Design review of an antibody Fv against a plasmid maintenance system killer protein

The target was a plasmid maintenance system killer protein from Gammaproteobacteria, possibly a single domain of it. The site combined its N-terminus with a helical surface and an adjoining loop.

Target sequence: MSYEFDDSDQRTRFDKSKHVSVSPSSMRKYHDWRRLIVDQNYSPKDAASAVGDSHYEQLKGKKFETYPIYSIRLNQTDRVTFIYPSSNSIKIINIGGHY

Starting Fv: VH: EVQLQESGPGLVKPSETLSLTCTVSGFSVSSYWVSWVRQPPGKGLEWLGVMKSNGRTDYNSVFKSRLTISKDNSKNQVSLKLSSVTAADTAVYYCARGGGPSATLDYWGQGTLVTVSS VL: DIVLTQSPDSLAVSLGERATINCRASESVSLFAIPLLHWFQQKPGQPPKLLIYRASKRASGIPDRFSGSGSRTDFTLTISSLQAEDVAVYYCHQNLNKSYTFGGGTKVEIK

In silico complex, binder last:
């Protein structure tokens, strides 16, 4: 069963007054992670393992639109945060920085 | 269980549009991918394109200008249209499931021969 | 597009002997460390059947005499002890980029 992947809202996060710079290598890791999910049917957790030690976790007590927030690390300073609106969909909330 | 079945006219005239339908059961085209693959008689496999679960498509670059893949989620069907056909388009046409655990073509239809002839 | 070149075009192998089929890609078919190279078997008069996925993983129901190996651009399918029912054409296939491709096929026959 294929995942629906939505990363459109990340740009709204970057447009606010908080600037977050993400290195080229971290963006390559994000895109490899995304391609494994979208094109190769990996779960977000399994894709995180496949692209290296990305520390897939649920952020305790944090929610977006009633959904629990999950994260992976792109490096020691940058994360991707996301939610699962349904069992086969993922929506990206933010790329870069800590949360 | 999982099945795919190709259907459509077996004979198409040159310059016309080849039109085929893949009807699937045992899975939903809203949750899995369906690719079209063809095989000219005595020749190898040619991947044509894919209908993804979200409605997006990717096409083989050689065929992209003549090829349209569409779907109807309610009928559980994926359709192929190949315009401006020639004798070179004579082939067995297969539909095959993607987007499963292997992320590659894990179930195939039996194929249907389409002959392009005057 | 990534061109997949198979060798040999055909081979004849005695029953019980090893058959080796090569597939070379014009560029790496890996996404990160994951090889997106797959093998299909097509017996006469039948549709293709998934044999090996991601270079080395056997599909469900595939006998362990079939194995795959390789990385980046060079891949091998091995049949360790050829059986009569293994007479078929074998195709490699890549799904790395948006225009997927097949190799030209390798016909395996009994000597």
């Amino acid at each position: 069963m294929s995942y629906e992947f939505d990363d459109s809202d990340q740009r709204t996060r970057f447009d606010k007054s908080k600037h977050v710079s993400v290195s080229p290598s971290s963006m390559r890791k994000y895109h490899d992670w995304r391609r494994l999910i979208v094109d190769q049917n990996y779960s977000p957790k399994d894709a995180a393992s496949a692209v290296g030690d990305s520390h897939y976790e649920q952020l305790k007590g944090k929610k977006f639109e009633t959904y629990p927030i999950y994260s992976i690390r792109l490096n020691q300073t940058d994360r991707v945060t996301f939610i699962y609106p349904s069992s086969n969909s993922i929506k990206i909330i933010n790329i870069g920085g800590h949360y | 269980e999982v099945q795919l079945q190709e259907s459509g006219p077996g004979l198409v005239k040159p310059s016309e549009t080849l039109s085929l339908t893949c009807t699937v059961s045992g899975f939903s085209v809203s949750s899995y991918w369906v690719s079209w693959v063809r095989q000219p008689p005595g020749k190898g496999l040619e991947w044509l394109g894919v209908m993804k679960s979200n409605g997006r498509t990717d096409y083989n670059s050689v065929f992209k200008s003549r090829l349209t893949i569409s779907k109807d989620n309610s009928k559980n069907q994926v359709s192929l249209k190949l315009s401006s056909v020639t004798a070179a388009d004579t082939a067995v046409y297969y539909c095959a499931r993607g987007g499963g655990p292997s992320a590659t073509l894990d179930y195939w239809g039996q194929g249907t021969l389409v002959t392009v002839s005057s | 597009d990534i061109v997949l070149t198979q060798s040999p075009d055909s081979l004849a192998v005695s029953l019980g002997e090893r058959a080796t089929i090569n597939c070379r890609a014009s560029e790496s078919v890996s996404l990160f460390a994951i090889p997106l190279l797959h093998w299909f078997q097509q017996k006469p008069g039948q549709p293709p059947k998934l044999l090996i996925y991601r270079a080395s993983k056997r599909a469900s129901g595939i006998p362990d005499r079939f194995s795959g190996s390789g990385s980046r651009t060079d891949f091998t399918l091995t049949i360790s002890s050829l059986q009569a029912e293994d007479v078929a054409v074998y195709y490699c296939h890549q799904n790395l980029n948006k225009s997927y491709t097949f190799g030209g096929g390798t016909k395996v026959e009994i000597k």

Numbering is sequential along each chain. All structures and binding effects described here were inferred by computation, not observed in experiments.

In the starting model, the heavy chain met target M1, S2 and V38 through N41, with a salt bridge from heavy-chain K52 to target D39. The light chain covered target D32, R35, L36, A50 and V51 and also reached Q40 and Y42.

The first candidate, heavy-chain S to G at position 31, ranked better than the start and became the running best. In CDR-H1, the serine had rested against target M1 and shared a backbone hydrogen bond with target S2. Glycine gave up the M1 contact but added backbone hydrogen bonding to S2, while light-chain I34 gained contact with target A50. Glycine's flexibility may have let the loop follow the target's N-terminus more closely.

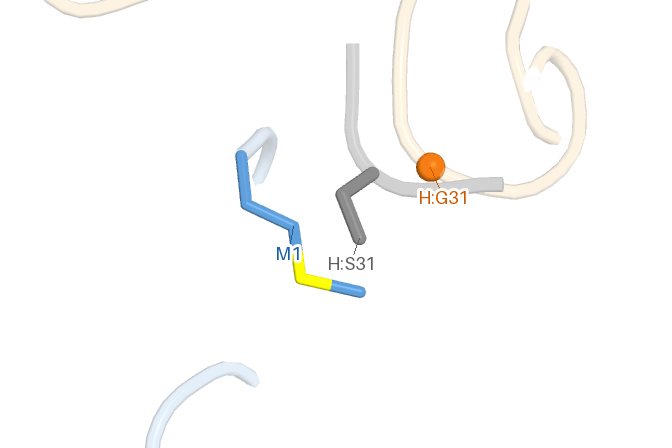
Heavy-chain S to G at position 31 beside target M1, with the old side chain gray, the new one orange and the target blue. In every panel, a dashed line is a polar contact in that particular model; the discussion ignores those that don't recur across predictions.

Heavy-chain Y to G at position 32 and G to A at position 100, combined with light-chain L to M at position 36 and L to R at position 96, scored below the running best. The old residues had engaged target M1, N41, Q40 and R35, respectively. The pose shifted and those contacts disappeared, with the new arginine only grazing Q40. No single mutation could be blamed.

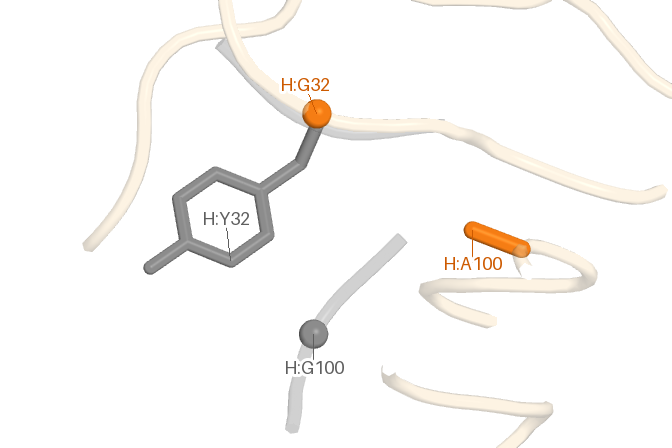
Heavy-chain Y to G at position 32 and G to A at position 100, with the old binder overlaid on the new pose.

Light-chain N to S at position 95 was predicted to be highly damaging. This CDR-L3 asparagine had made a backbone hydrogen bond to target Q40, and the variant could not be placed reliably on the target. Serine offers the same backbone, so the asparagine side chain may have helped shape the loop.

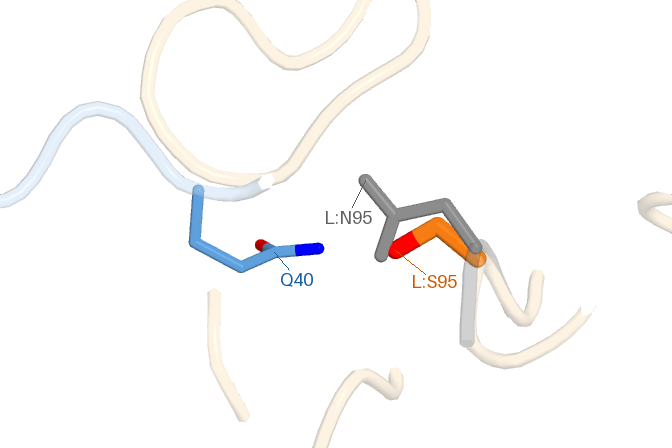
Light-chain N to S at position 95 near target Q40, overlaid on the earlier pose.

With light-chain N to Q at position 95, the design ranked far worse. Glutamine kept the amide on a longer side chain, yet no dependable pose remained to support the bond to target Q40. The amide alone was apparently not enough.

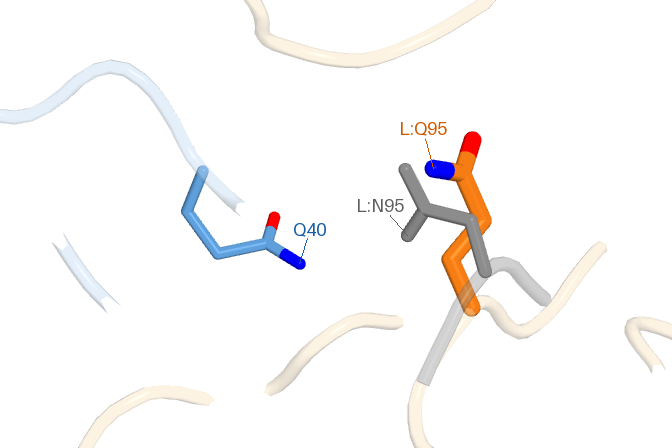
Light-chain N to Q at position 95 near target Q40.

Heavy-chain P to S at position 101 was predicted to diminish binding sharply. The CDR-H3 proline had only brushed target N41, so its contacts did not explain why the pose became uncertain. Its ring restricts the backbone and may have held the loop in shape.

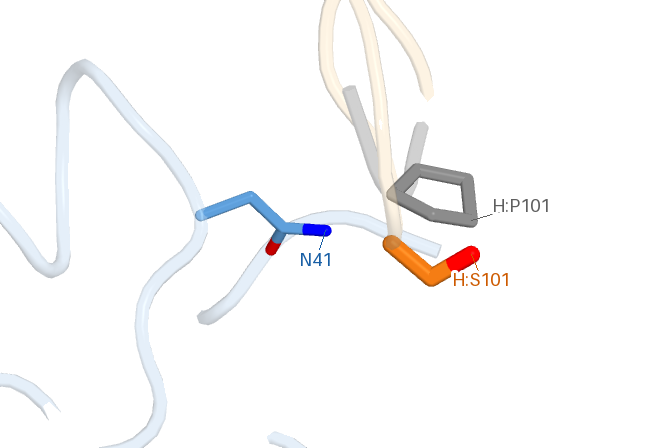
Heavy-chain P to S at position 101 near target N41, overlaid on the earlier pose.

The next candidate joined heavy-chain G to S at position 99 and A to R at position 103 with light-chain L to Y at position 31 and N to K at position 95, and it ranked worse. Heavy-chain A103 and light-chain N95 had engaged target Q40, and light-chain L31 had lain against target R35 and L36. Larger side chains may have crowded this region, but the new pose was too uncertain to tell.

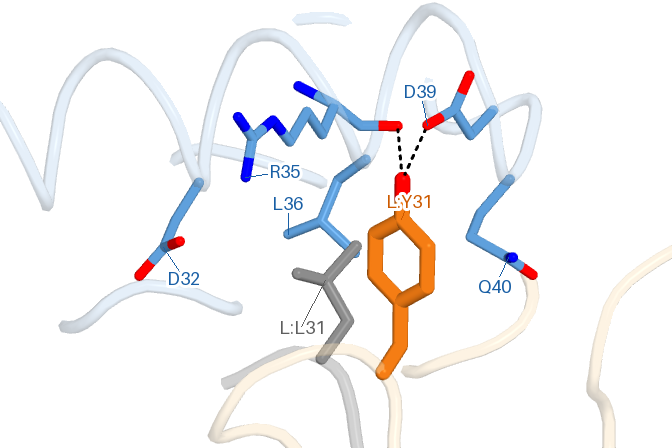
Light-chain L to Y at position 31 among target D32, R35, L36, D39 and Q40.

On its own, light-chain L to M at position 36 scored far below the running best. The CDR-L1 leucine had sat against target Q40, whereas methionine left no trustworthy pose. Both are hydrophobic, which suggested that leucine's compact, branched shape mattered.

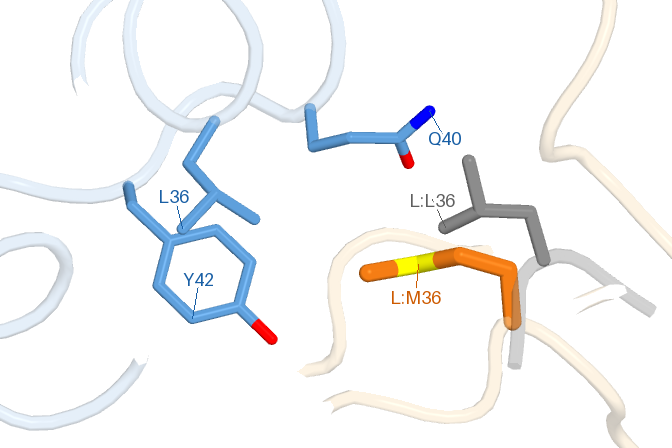
Light-chain L to M at position 36 beside target L36, Q40 and Y42.

Heavy-chain G to Y at position 100 was predicted to be harmful. Glycine's backbone hydrogen bond to target N41 gave way to a tyrosine that lay across target N41, Y42, S43 and D46 and hydrogen-bonded to D46. Elsewhere, some contacts formed while others with target M1, R35 and A50 were lost. Accommodating the ring may have cost more than it returned.

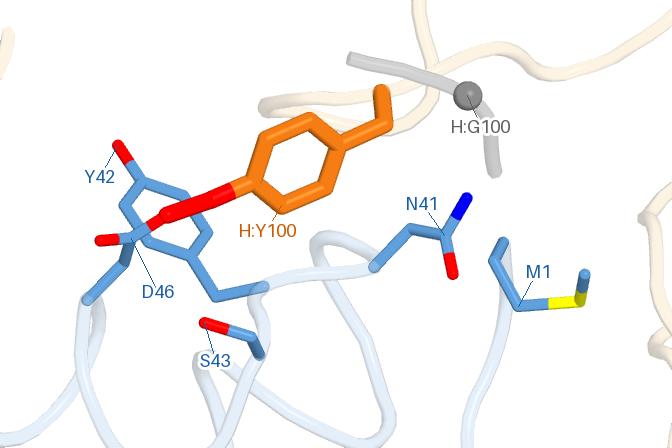
Heavy-chain G to Y at position 100 with target M1, N41, Y42, S43 and D46, the old binder overlaid on the new pose.

Light-chain F to A at position 32 was predicted to boost binding greatly and was carried forward. The CDR-L1 phenylalanine had touched target A50 and V51, whereas alanine sat against target D32 and V51. Heavy-chain Y32 lost its hydrogen bond to target M1. A methyl group probably fitted this helical surface more easily than a bulky ring.

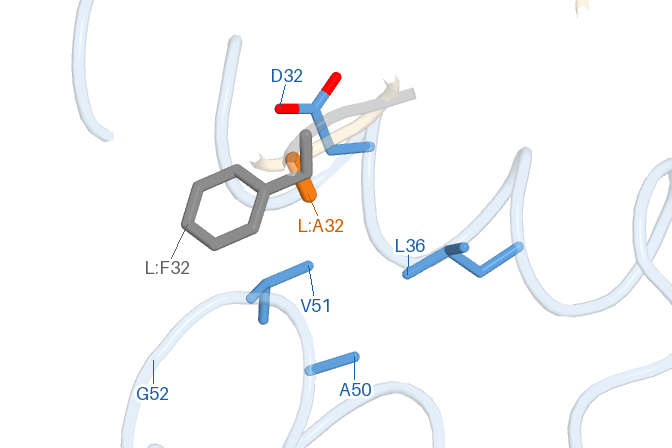
Light-chain F to A at position 32 among target D32, L36, A50, V51 and G52.

A candidate with light-chain L to Y at position 36 ranked worse than the new running best. Tyrosine kept leucine's contact with target Q40, reached target L36 and hydrogen-bonded to target Y42, but heavy-chain A103 lost contact with Q40. The added contacts did not explain the result, though it again suggested a preference for leucine's shape.

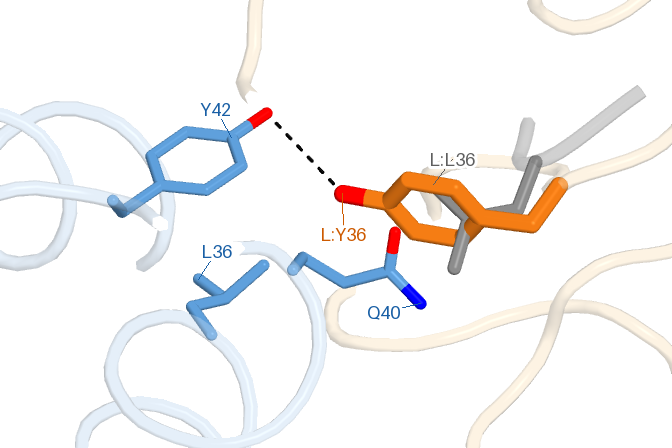
Light-chain L to Y at position 36 beside target L36, Q40 and Y42.

Heavy-chain N to K at position 54, G to R at position 99 and A to P at position 103, together with light-chain N to R at position 95, scored far below the running best. The lysine made closer contact with target E4, and light-chain R95 kept the backbone bond to target Q40. However, heavy-chain position 99 lost its bond to target N41, and position 103 left Q40. CDR-H3 may have been distorted, although the mutations' effects could not be separated.

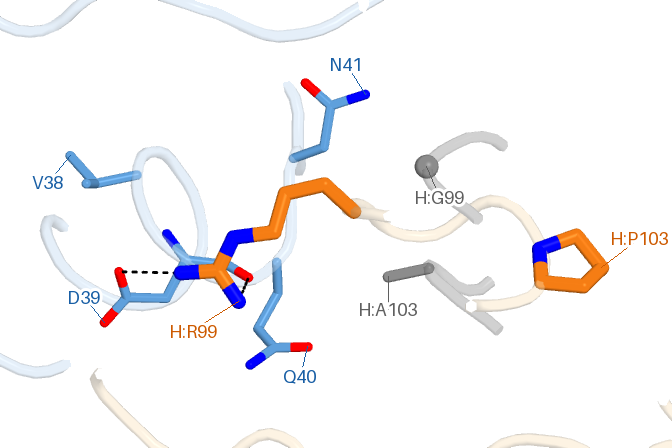
Heavy-chain G to R at position 99 and A to P at position 103 near target V38, D39, Q40 and N41.

Light-chain L to W at position 31, A to H at position 32, L to Y at position 36 and K to R at position 98 were together predicted to be very damaging. The old CDR-L1 residues had covered target D32, R35, L36, Q40 and V51, while the lysine had skimmed target D39. No reliable pose emerged. Every replacement was larger, making crowding a plausible cause.

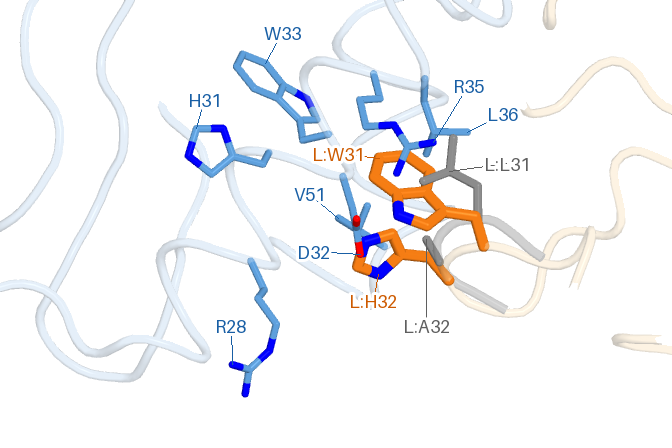
Light-chain L to W at position 31 and A to H at position 32 near target D32, R35, L36 and V51, overlaid on the earlier pose.

Heavy-chain W to S at position 33 was predicted to be tolerated, ranking about level with the running best, and was not kept. Tryptophan had hydrogen-bonded to target S2 and rested against S2 and D39, while serine made no lasting contact. Heavy-chain Y32 regained its bond to target M1, and light-chain N95 lost its bond to target Q40. The contacts did not explain why so little changed overall.

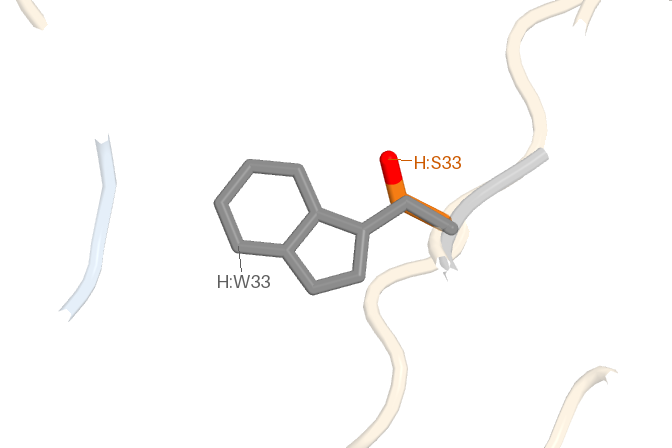
Heavy-chain W to S at position 33, with the old binder overlaid on the new pose.

Heavy-chain G to Y at position 100, now alongside light-chain A32, was predicted to be harmless but no improvement, so glycine stayed. Tyrosine again traded the backbone bond to target N41 for contact with N41 and Y42 and a hydrogen bond to target D46. Its milder outcome suggested that the cost of this ring depended on the rest of the interface.

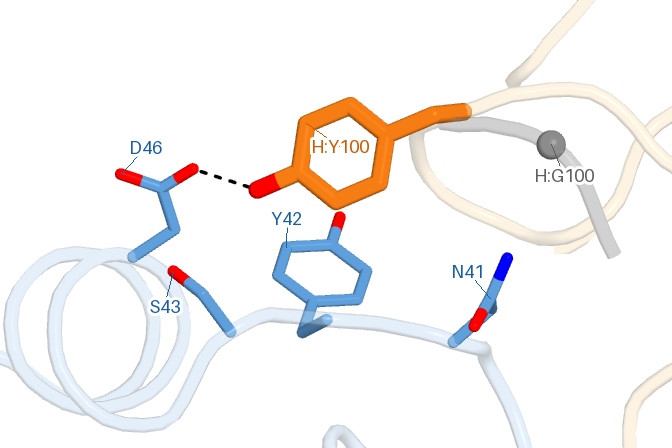
Heavy-chain G to Y at position 100 beside target N41, Y42, S43 and D46.

Heavy-chain G to V at position 99, with light-chain K to N at position 57, L to Y at position 96 and N to D at position 97, scored above the running best, and all four were kept. Where leucine had only grazed target R35, the CDR-L3 tyrosine lay against it and hydrogen-bonded through both backbone and side chain. The aspartate made only slight contact with R35 but may have complemented its charge. The new asparagine had no steady target contact, and valine lost glycine's bond to target N41. Better engagement of R35 was a plausible explanation, though no mutation was tested alone.

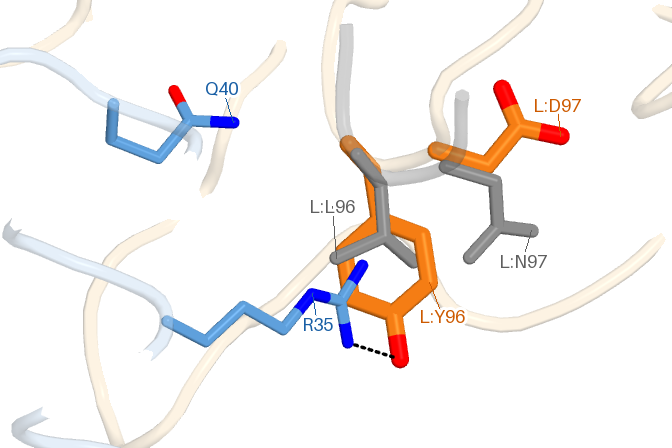
Light-chain L to Y at position 96 and N to D at position 97 near target R35 and Q40.

Light-chain S to D at position 30 ranked about the same and was not carried forward. Neither residue made steady contact with the target, which probably explained why the added charge mattered little. Light-chain I34 gained contact with target L36 and Y42 without evident benefit.

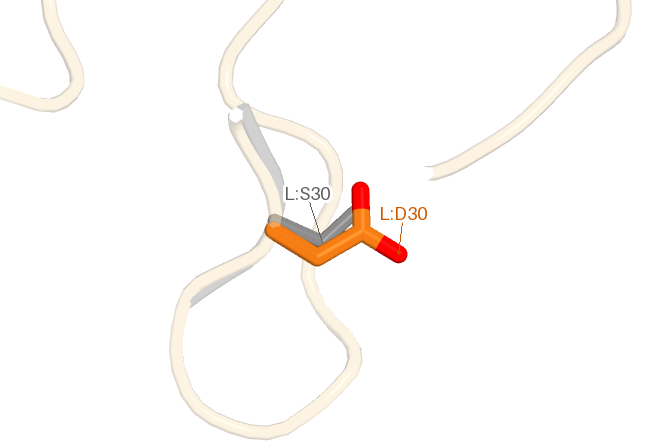
Light-chain S to D at position 30.

A candidate combining heavy-chain W to M at position 33 and R to K at position 56 with light-chain L to I at position 31 and Y to F at position 96 was predicted to diminish binding. Lysine preserved a salt bridge to target E4, and isoleucine preserved leucine's contacts. Methionine lost tryptophan's hydrogen bonds to target S2 and N41 and its close packing, while phenylalanine, lacking a hydroxyl, lost the side-chain bond to target R35. Either loss could have contributed, although removing the tryptophan had been tolerated in an earlier design.

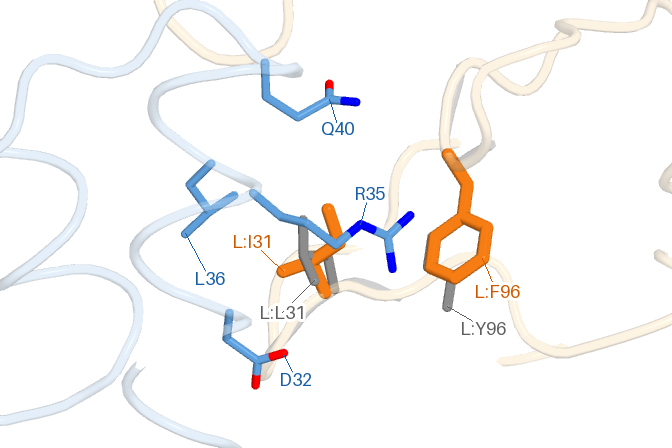
Light-chain L to I at position 31 and Y to F at position 96 near target D32, R35, L36 and Q40.

The best design overall carried heavy-chain G31 and V99 and light-chain A32, N57, Y96 and D97. It ranked far better than the start, and its interface was predicted with moderate confidence.

Final Fv: VH: EVQLQESGPGLVKPSETLSLTCTVSGFSVSGYWVSWVRQPPGKGLEWLGVMKSNGRTDYNSVFKSRLTISKDNSKNQVSLKLSSVTAADTAVYYCARGVGPSATLDYWGQGTLVTVSS VL: DIVLTQSPDSLAVSLGERATINCRASESVSLAAIPLLHWFQQKPGQPPKLLIYRASNRASGIPDRFSGSGSRTDFTLTISSLQAEDVAVYYCHQNYDKSYTFGGGTKVEIK

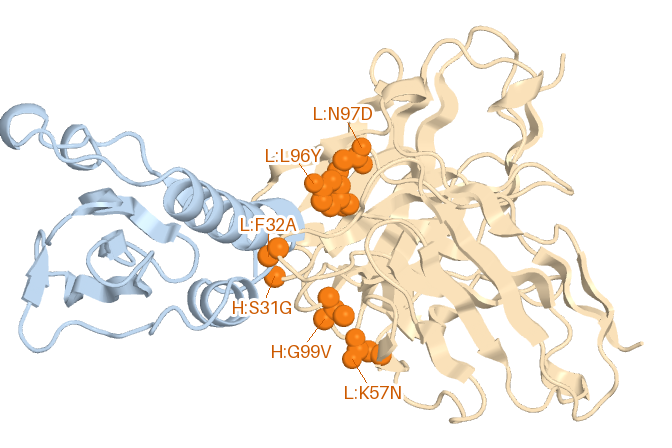
The final complex, with the target pale blue, the binder pale orange and side chains that differ from the start as orange spheres.

The predictions favored compact hydrophobic side chains against the target's helical surface: light-chain L31 on target D32, R35 and L36, a small light-chain A32 beside target V51, and light-chain L36 on target Q40. They also favored asparagine at light-chain position 95 and proline at heavy-chain position 101, possibly for loop shape. Light-chain Y96 appeared to suit target R35, although that evidence came only from combined mutations.

The rest of the modelled interface was largely polar. Heavy-chain K52 and light-chain K98 paired with target D39, heavy-chain R56 paired with target E4, heavy-chain W33 and S53 hydrogen-bonded to target S2, and the CDR-H3 backbone bonded to target Q40 and N41. The predictions disfavored replacing light-chain L36, light-chain N95 or heavy-chain P101 and adding bulk to CDR-L1, and they did not reward a larger side chain merely for touching more of the target.